# Editing a minibinder against PurS

The binder covered a largely helical patch of PurS, a subunit of phosphoribosylformylglycinamidine synthase, here from an unclassified Elusimicrobiota bacterium. The patch combined nonpolar side chains and exposed backbone with charged residues on nearby strands.

Target sequence: MAEAVLIEVSTRTRARKAAAAKRVNALLASWDLGRVSCLNVSKLYRIHGGLSPGRVETVARDLLSDPIVEDYSIDRAPLKKGTVFADVWYKAGVTDAVGESVLGAIGCLGISGAESASSGVRYEFSSGPASDASEKLPGFAKRELLNPLVQECRIRKP

Starting binder, 86 residues: SLSEHQRRVLLAISKLYIRLLQGDEEEKKILYKKKKAEFAKISLQEVYDYFRSKAKKQPGIQAYQNAVDFMEKVLKLEYDLANGLN

In silico complex, binder last:
Amino acid sequence: MAEAVLIEVSTRTRARKAAAAKRVNALLASWDLGRVSCLNVSKLYRIHGGLSPGRVETVARDLLSDPIVEDYSIDRAPLKKGTVFADVWYKAGVTDAVGESVLGAIGCLGISGAESASSGVRYEFSSGPASDASEKLPGFAKRELLNPLVQECRIRKP
Amino acid sequence: SLSEHQRRVLLAISKLYIRLLQGDEEEKKILYKKKKAEFAKISLQEVYDYFRSKAKKQPGIQAYQNAVDFMEKVLKLEYDLANGLN
């Protein structure tokens, strides 16, 4: 696979993050996973090709985020113990209209080097460090957070 | 290459278009209503015509063709939303 950069865009304030996660937290409770919290639901964009770091910053800052109400990060990894990312992507071969449009927009802006782009959603979870609830999160995500016919979930932990 | 004004217009259009694609039907309607005045200030047809003209004059410059292809999708989405087809 060609080199890829992962751009994450999320609302800035705790209140807006909590509002975005409200439905997911209700679903966690119904799964006997109430000791797990969803802290945020964010947008993901994965871009393959040879974009320079400065051009990646331009894309994240100017194209993909609204600087008034959103923050972005590049290649953010889960670092704190108890953190779990569930990243939802379209399966290979499934049309990703958002990803195609991101790639088209990058090209229209005269930014060279991008070869493909994908869009996804990140669900960020937090649990106590001794909890084994994260073992159930892949099944939870598959049942509640995606359409398994066309989407898949990638779990990331520290 | 693109003028600074044209680049700014294209950036604004691109940001809005990507967000419209991510929303469900209600989110699309809400966002379109909020940004309708911005669409009215941005002559999407003029931006399309500009890039189409450039692409015809310089068919080897991929950026112009990419802009044409992109603007065709934007014009279709705006038409559909303005006419309630989604």

The binder's first helix lay across the target's Asp62, Leu63, Val98, Val102 and Leu109, while its fourth helix met Ala105 and Cys108. All structures and binding outcomes here came from computation, and none was measured.

Each candidate was made from the best design so far and compared with it. Edited residues always belong to the binder, and the residues they touch to the target.

## Arg19→Phe and Leu21→Phe

In the first helix, Arg19 formed a salt bridge with Glu70 and a hydrogen bond to the Leu64 backbone, while Leu21 rested on Val98. Two phenylalanines were predicted to impair binding greatly. Phe19 found no stable partner, and Phe21 moved to Ser101. Lost polar bonds or a poorly fitting ring could have been responsible.

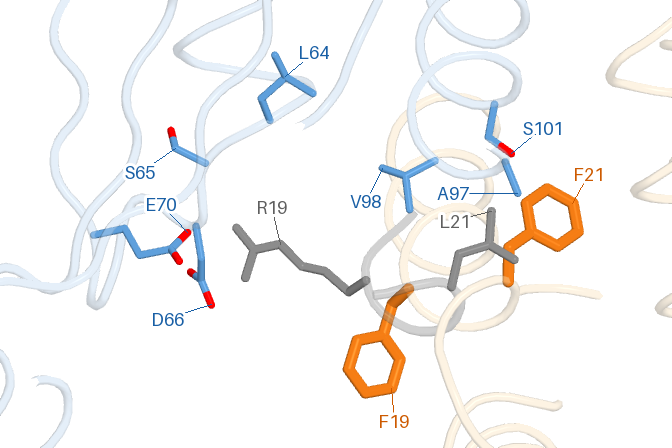
Arg19→Phe and Leu21→Phe near target Leu64, Glu70, Val98 and Ser101, with old side chains gray, new ones orange and target residues blue. Here and below, any dashes link polar atoms that lie close in one sampled model; some don't hold up in repeat predictions, and the text doesn't count them.

## Gly23→Ala, Ser53→Gly and Tyr79→Phe

These residues, in a loop, the third helix and the fourth helix respectively, had no lasting contact with the target. Together the edits were predicted to improve binding, and all were carried forward. The replacements also stayed off the target, so contacts did not explain the gain.

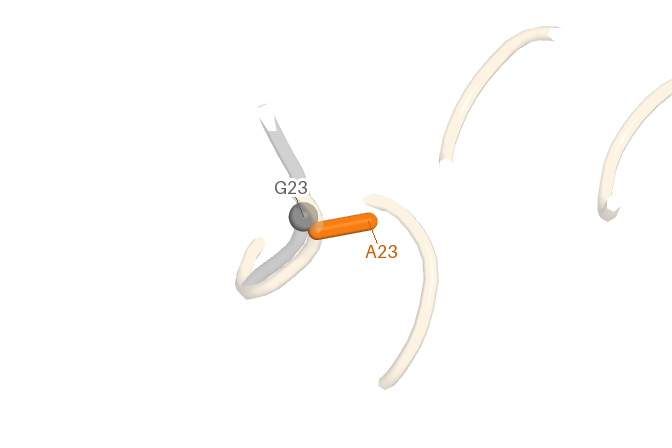
Gly23→Ala, with no target residue close enough to draw.

## Leu10→Trp, Leu11→Asn and Leu21→Met

Along the first helix, Leu10 grazed Cys108 and Leu109, Leu11 lay against Asp62, Leu63 and Leu109, and Leu21 met Val98. Predicted binding was greatly impaired. Trp10 pressed on Cys108, Asn11 kept only Leu109, and Met21 shifted to Ser101. Losing nonpolar cover over Leu63 and Val98 may have contributed.

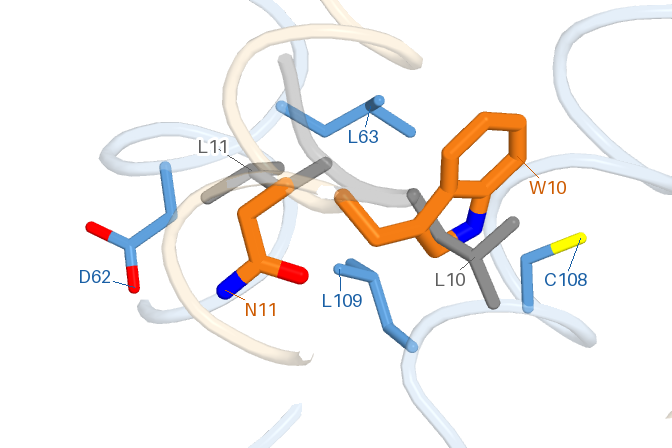
Leu11→Asn and Leu10→Trp beside target Asp62, Leu63, Cys108 and Leu109.

## Leu10→Ala and Arg19→Lys

Leu10 touched the target lightly. Arg19 bonded to Glu70 and Leu64 but sat near the like-charged Lys43. This candidate left predicted binding about unchanged and was not kept. Ala10 skimmed Cys108, and Lys19 only brushed the target's Asp66. Arginine's bonds therefore seemed dispensable here, perhaps offset by new packing elsewhere, including binder Phe51 on Cys108.

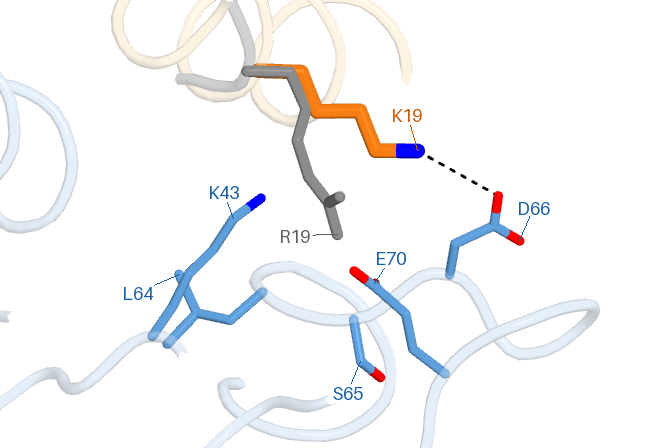
Arg19→Lys near target Lys43, Leu64, Asp66 and Glu70.

## Asn66→Ala and Ala67→Glu

On the fourth helix, Asn66 hydrogen-bonded to the Gly107 backbone and leaned on Gly107 and Cys108, while Ala67 grazed Cys108. The pair was predicted to make little difference and was set aside. Ala66 only brushed Gly104, but Glu67 took over the packing on Gly107 and Cys108, possibly compensating.

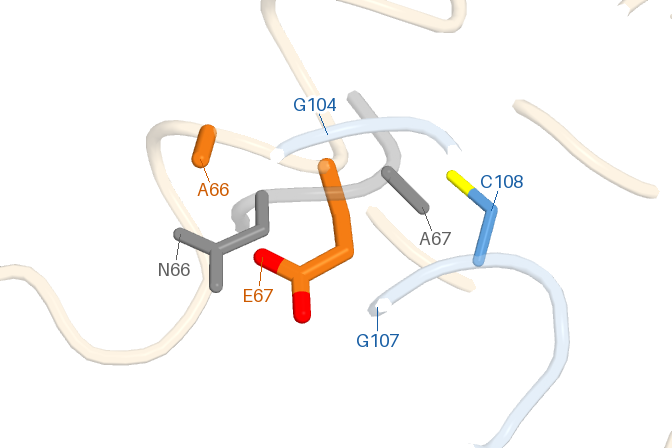
Ala67→Glu and Asn66→Ala near target Gly104, Gly107 and Cys108, with the old binder laid onto the new pose.

## Lys15→Pro

Lys15, midway along the first helix, rested against Leu63. Proline was predicted to impair binding severely, and the complex could not be modelled with confidence. Proline lacks the backbone hydrogen that helices use for bonding, so it probably distorted this one.

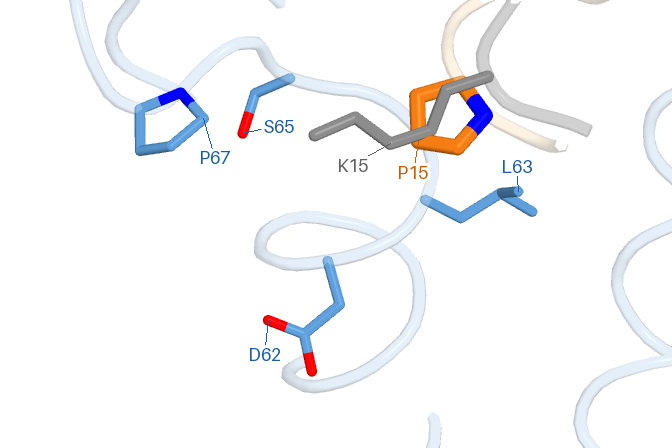
Lys15→Pro near target Asp62, Leu63, Ser65 and Pro67.

## Ala12→Glu and Arg52→Lys

Neither Ala12 in the first helix nor Arg52 in the third engaged the target. These edits were predicted to improve binding and joined the best design so far. The new side chains stayed clear too, but binder Phe51, Asn66 and Ala67 gained packing on Cys108, Leu103 and Gly107 respectively, suggesting an indirect effect.

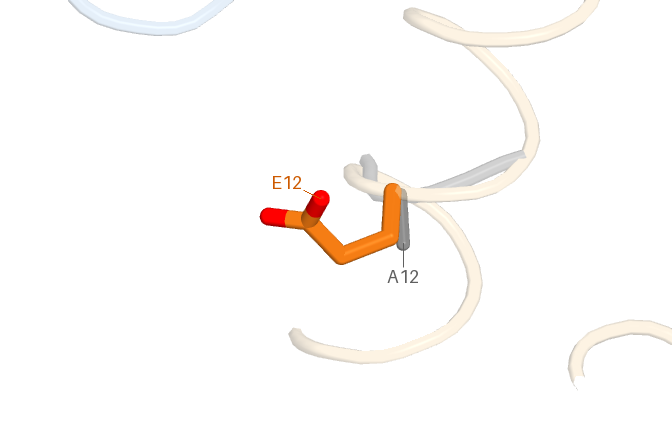
Ala12→Glu, with no target residue within drawing range.

## Ala67→Trp

Ala67 sat snugly against Gly107 and Cys108. Tryptophan brought a large predicted impairment of binding. It retained only Cys108, while binder Asn66 lost Leu103 and Phe70 lost Ser101 and Gly104. The rigid double ring probably pushed the fourth helix away, whereas the flexible glutamate had been accommodated alongside Asn66→Ala.

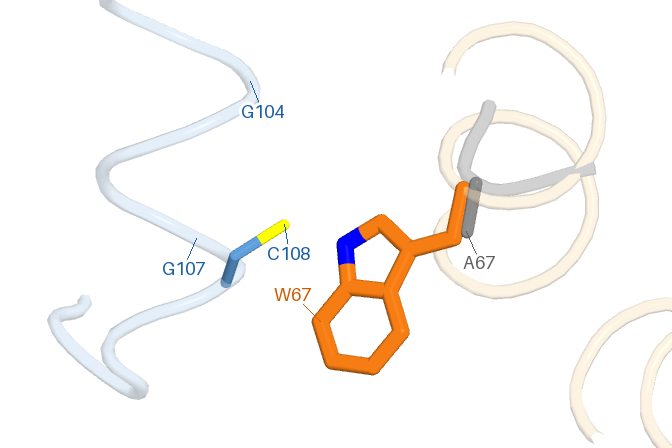
Ala67→Trp near target Gly104, Gly107 and Cys108, with the old binder overlaid on the new pose.

## Glu12→Lys

Glu12 had no steady partner on the target. Reversing its charge was predicted to impair binding. Lys12 had no partner either, yet the three recently gained contacts disappeared. Charge here may have influenced how the binder settled.

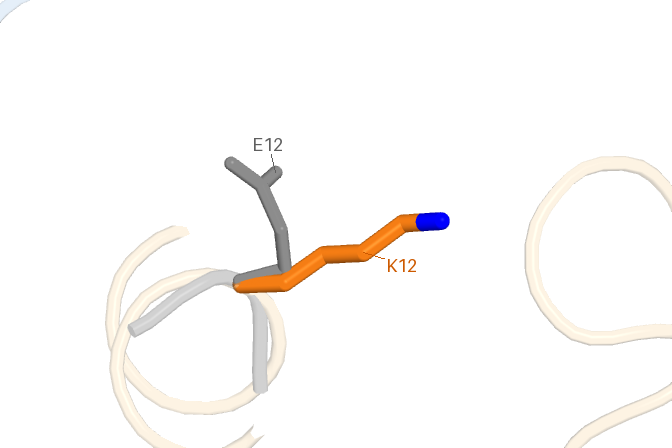
Glu12→Lys, with no target residue near enough to show.

## His5→Arg and Leu11→Ala

In the first helix, His5 was off the interface and Leu11 covered Asp62 and Leu63. The modelled effect was a large impairment of binding. Arg5 stayed uninvolved, Ala11 only skimmed Asp62 and Leu109, and the same three contacts vanished. Alanine was probably too short to cover Leu63, although neither edit was tested alone.

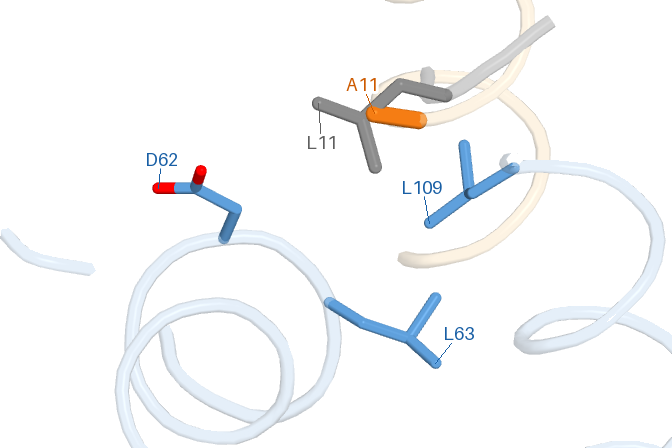
Leu11→Ala beside target Asp62, Leu63 and Leu109.

## Leu21→Asp, Ala67→Ser and Phe70→Tyr

Leu21 met Val98, Ala67 met Gly107 and Cys108, and Phe70 in the fourth helix spanned Ser101, Gly104, Ala105 and Cys108. The three more polar replacements were predicted to impair binding. Asp21 and Tyr70 kept those partners, while Ser67 held only loosely. Shielding polar groups from water may have cost more than a new hydrogen bond from binder Lys73 to Ser101 repaid.

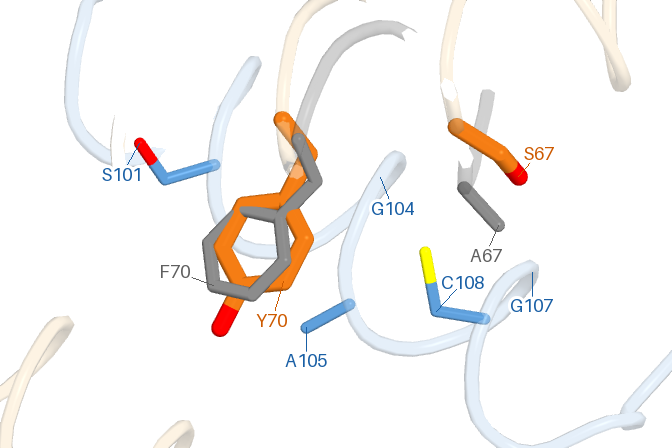
Phe70→Tyr and Ala67→Ser against target Ser101, Gly104, Ala105, Gly107 and Cys108.

## Ser43→Asp

The binder's Ser43 lay in a loop, out of contact with the target. Aspartate was predicted to improve binding and was carried forward. It made no contact itself, but binder Ile18 gained packing on Ser101, and Gln62 a hydrogen bond to the Glu115 backbone. How the edit produced these changes was unclear.

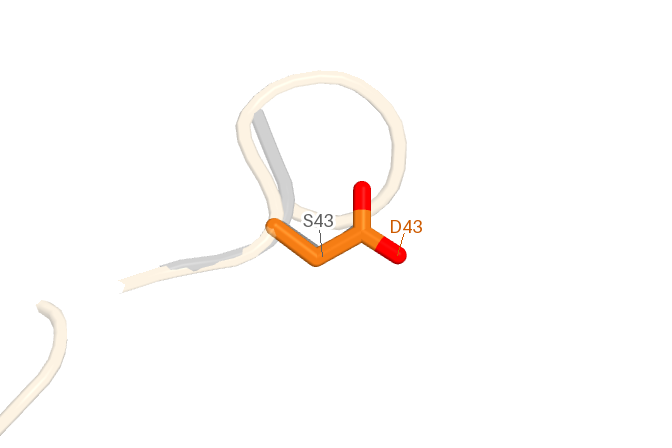
Ser43→Asp, with no target residue close enough to appear.

## Ala67→Trp and Met71→Ala

One helical turn apart, Ala67 and Met71 both touched Cys108, and Ala67 also met Gly107. This combination was predicted to impair binding heavily. The binder shifted, and neither new residue held the target. Shrinking the neighbor apparently did not make usable room for tryptophan.

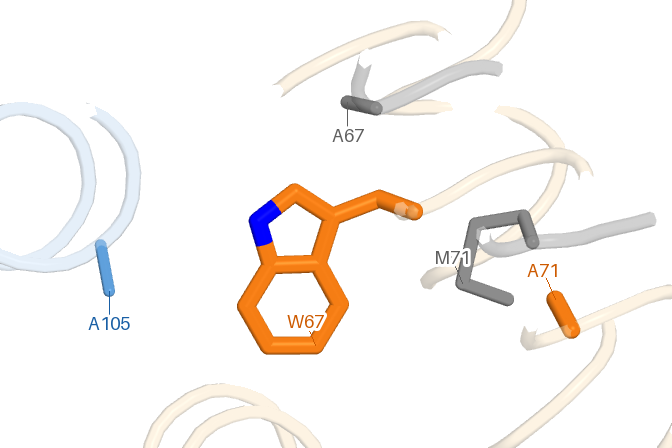
Ala67→Trp and Met71→Ala near target Ala105, with the old binder superimposed on the new pose.

## Leu11→Asn, Arg19→Ala and Phe70→Tyr

Leu11 covered Asp62 and Leu63, Arg19 bonded to Glu70 and Leu64, and Phe70 spanned the helix from Ser101 to Cys108. The prediction was impaired binding. Asn11 hydrogen-bonded to the Asp62 backbone and reached Leu109 but left Leu63. Ala19 lost contact, and Tyr70 kept the ring's partners. The new bond apparently could not offset the combined losses.

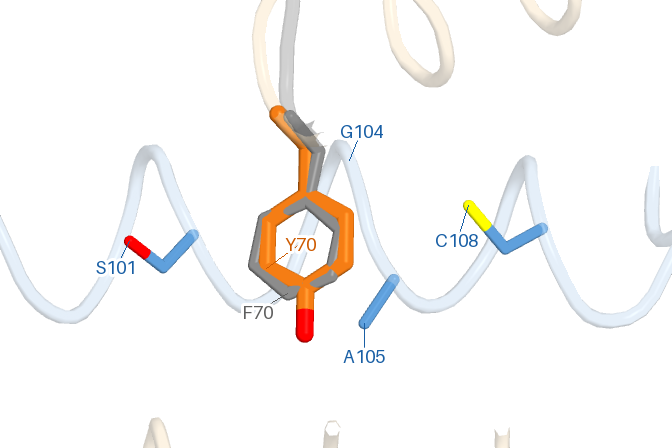
Phe70→Tyr over target Ser101, Gly104, Ala105 and Cys108.

## Leu10→Ile, Phe51→Leu and Asn66→Val

Leu10 and the third helix's Phe51 both bore on Cys108, and Asn66 on Leu103. These edits were predicted to impair binding sharply. Ile10 touched Cys108 and Leu109, and Val66 kept Leu103, but Leu51 scarcely reached Cys108. The lost ring may have mattered, as may the low helix preference of β-branched side chains such as valine.

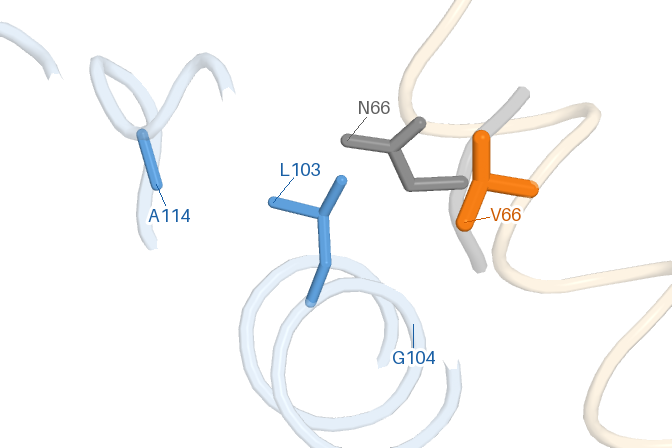
Asn66→Val near target Leu103, Gly104 and Ala114.

## Gln62→Val, Ala63→Met and Ala67→Leu

In the fourth helix, Gln62 bonded to the Glu115 backbone, Ala63 brushed Gly107, Ile111 and Ser112, and Ala67 met Gly107 and Cys108. Binding was predicted to be strongly impaired. Val62 and Met63 made no lasting contact, while Leu67 kept both partners. Valine's side chain cannot hydrogen-bond, and the added bulk may have crowded this close approach.

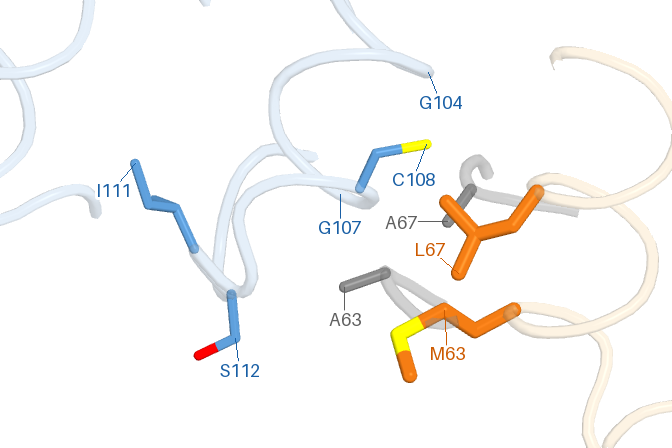
Ala67→Leu and Ala63→Met near target Gly104, Gly107, Cys108, Ile111 and Ser112.

## Phe51→Gln

Phe51 rested on Cys108. This single edit was predicted to impair binding greatly. Gln51 hardly reached the cysteine, and binder Leu21 and Gln62 lost Ala97 and Glu115 respectively. As with leucine here, a smaller side chain seemed unable to replace the ring, which may also have braced the binder's helices.

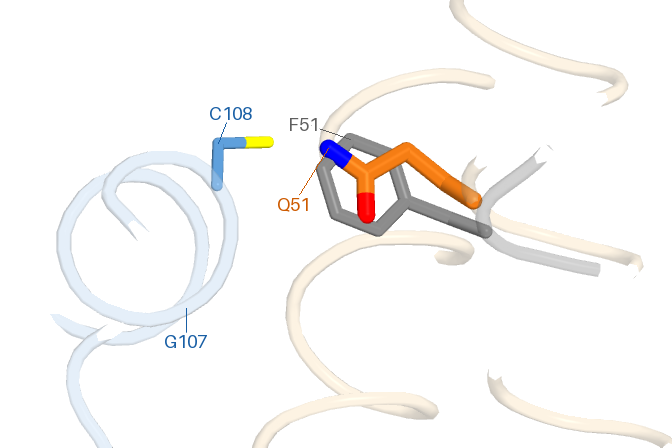
Phe51→Gln beside target Gly107 and Cys108.

## Ser14→Asp and Phe70→Leu

Ser14, in the first helix, grazed Leu63 and Ala105, while Phe70 covered Ser101, Gly104, Ala105 and Cys108. A large impairment of binding was predicted. Asp14 pressed a charge against nonpolar Ala105, and Leu70 lost all steady contact. Either could have caused the decline, since buried charge is costly and leucine offers less surface than a ring.

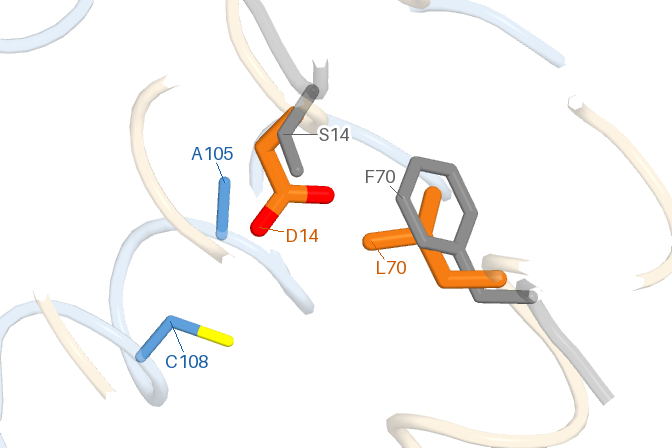
Phe70→Leu and Ser14→Asp near target Ala105 and Cys108, with the old binder laid over the new pose.

## The best design

The overall best was the Ser43→Asp candidate, which also carried Ala12→Glu, Gly23→Ala, Arg52→Lys, Ser53→Gly and Tyr79→Phe. It was predicted to improve binding greatly over the start, with a confidently modelled interface, although none of these six residues steadily touched the target.

Final sequence: SLSEHQRRVLLEISKLYIRLLQADEEEKKILYKKKKAEFAKIDLQEVYDYFKGKAKKQPGIQAYQNAVDFMEKVLKLEFDLANGLN

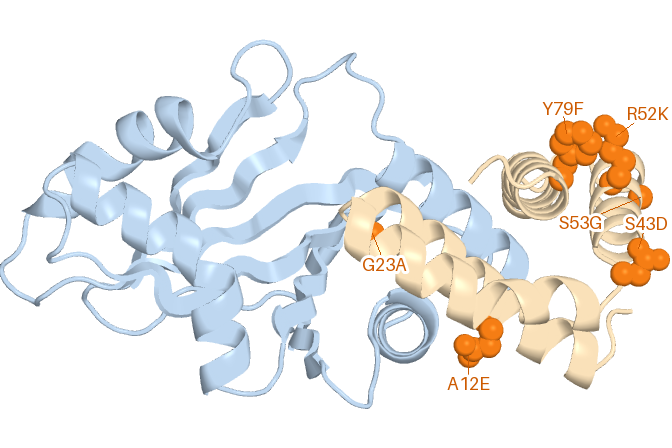
The whole final complex, with the target pale blue, the binder pale orange and side chains that differ from the start as orange spheres.

## What this target wants from a binder

The predictions favored nonpolar cover from the binder's first helix, with Leu11 and Ile18 on the target's Leu63 and Leu21 on Val98. Around the target's Cys108, they favored phenylalanines at binder positions 51 and 70, with a small Ala67 against Gly107. Much of this evidence came from combined edits, and Ile18 was never varied.

Polar links completed the modelled interface: binder Gln22 to target Tyr45, Gln62 to the Glu115 backbone, Lys73 to Glu100, and Arg19 to Glu70, though that bridge appeared replaceable. Away from the target, glutamate was favored over lysine at binder position 12, and aspartate over serine at 43.

The predictions argued against proline in the first helix, tryptophan at 67 and glutamine at 51 and, less conclusively, against small or polar residues at 11 and losing the ring at 70. They favored preserving the packed core of the interface while adjusting the residues outside it.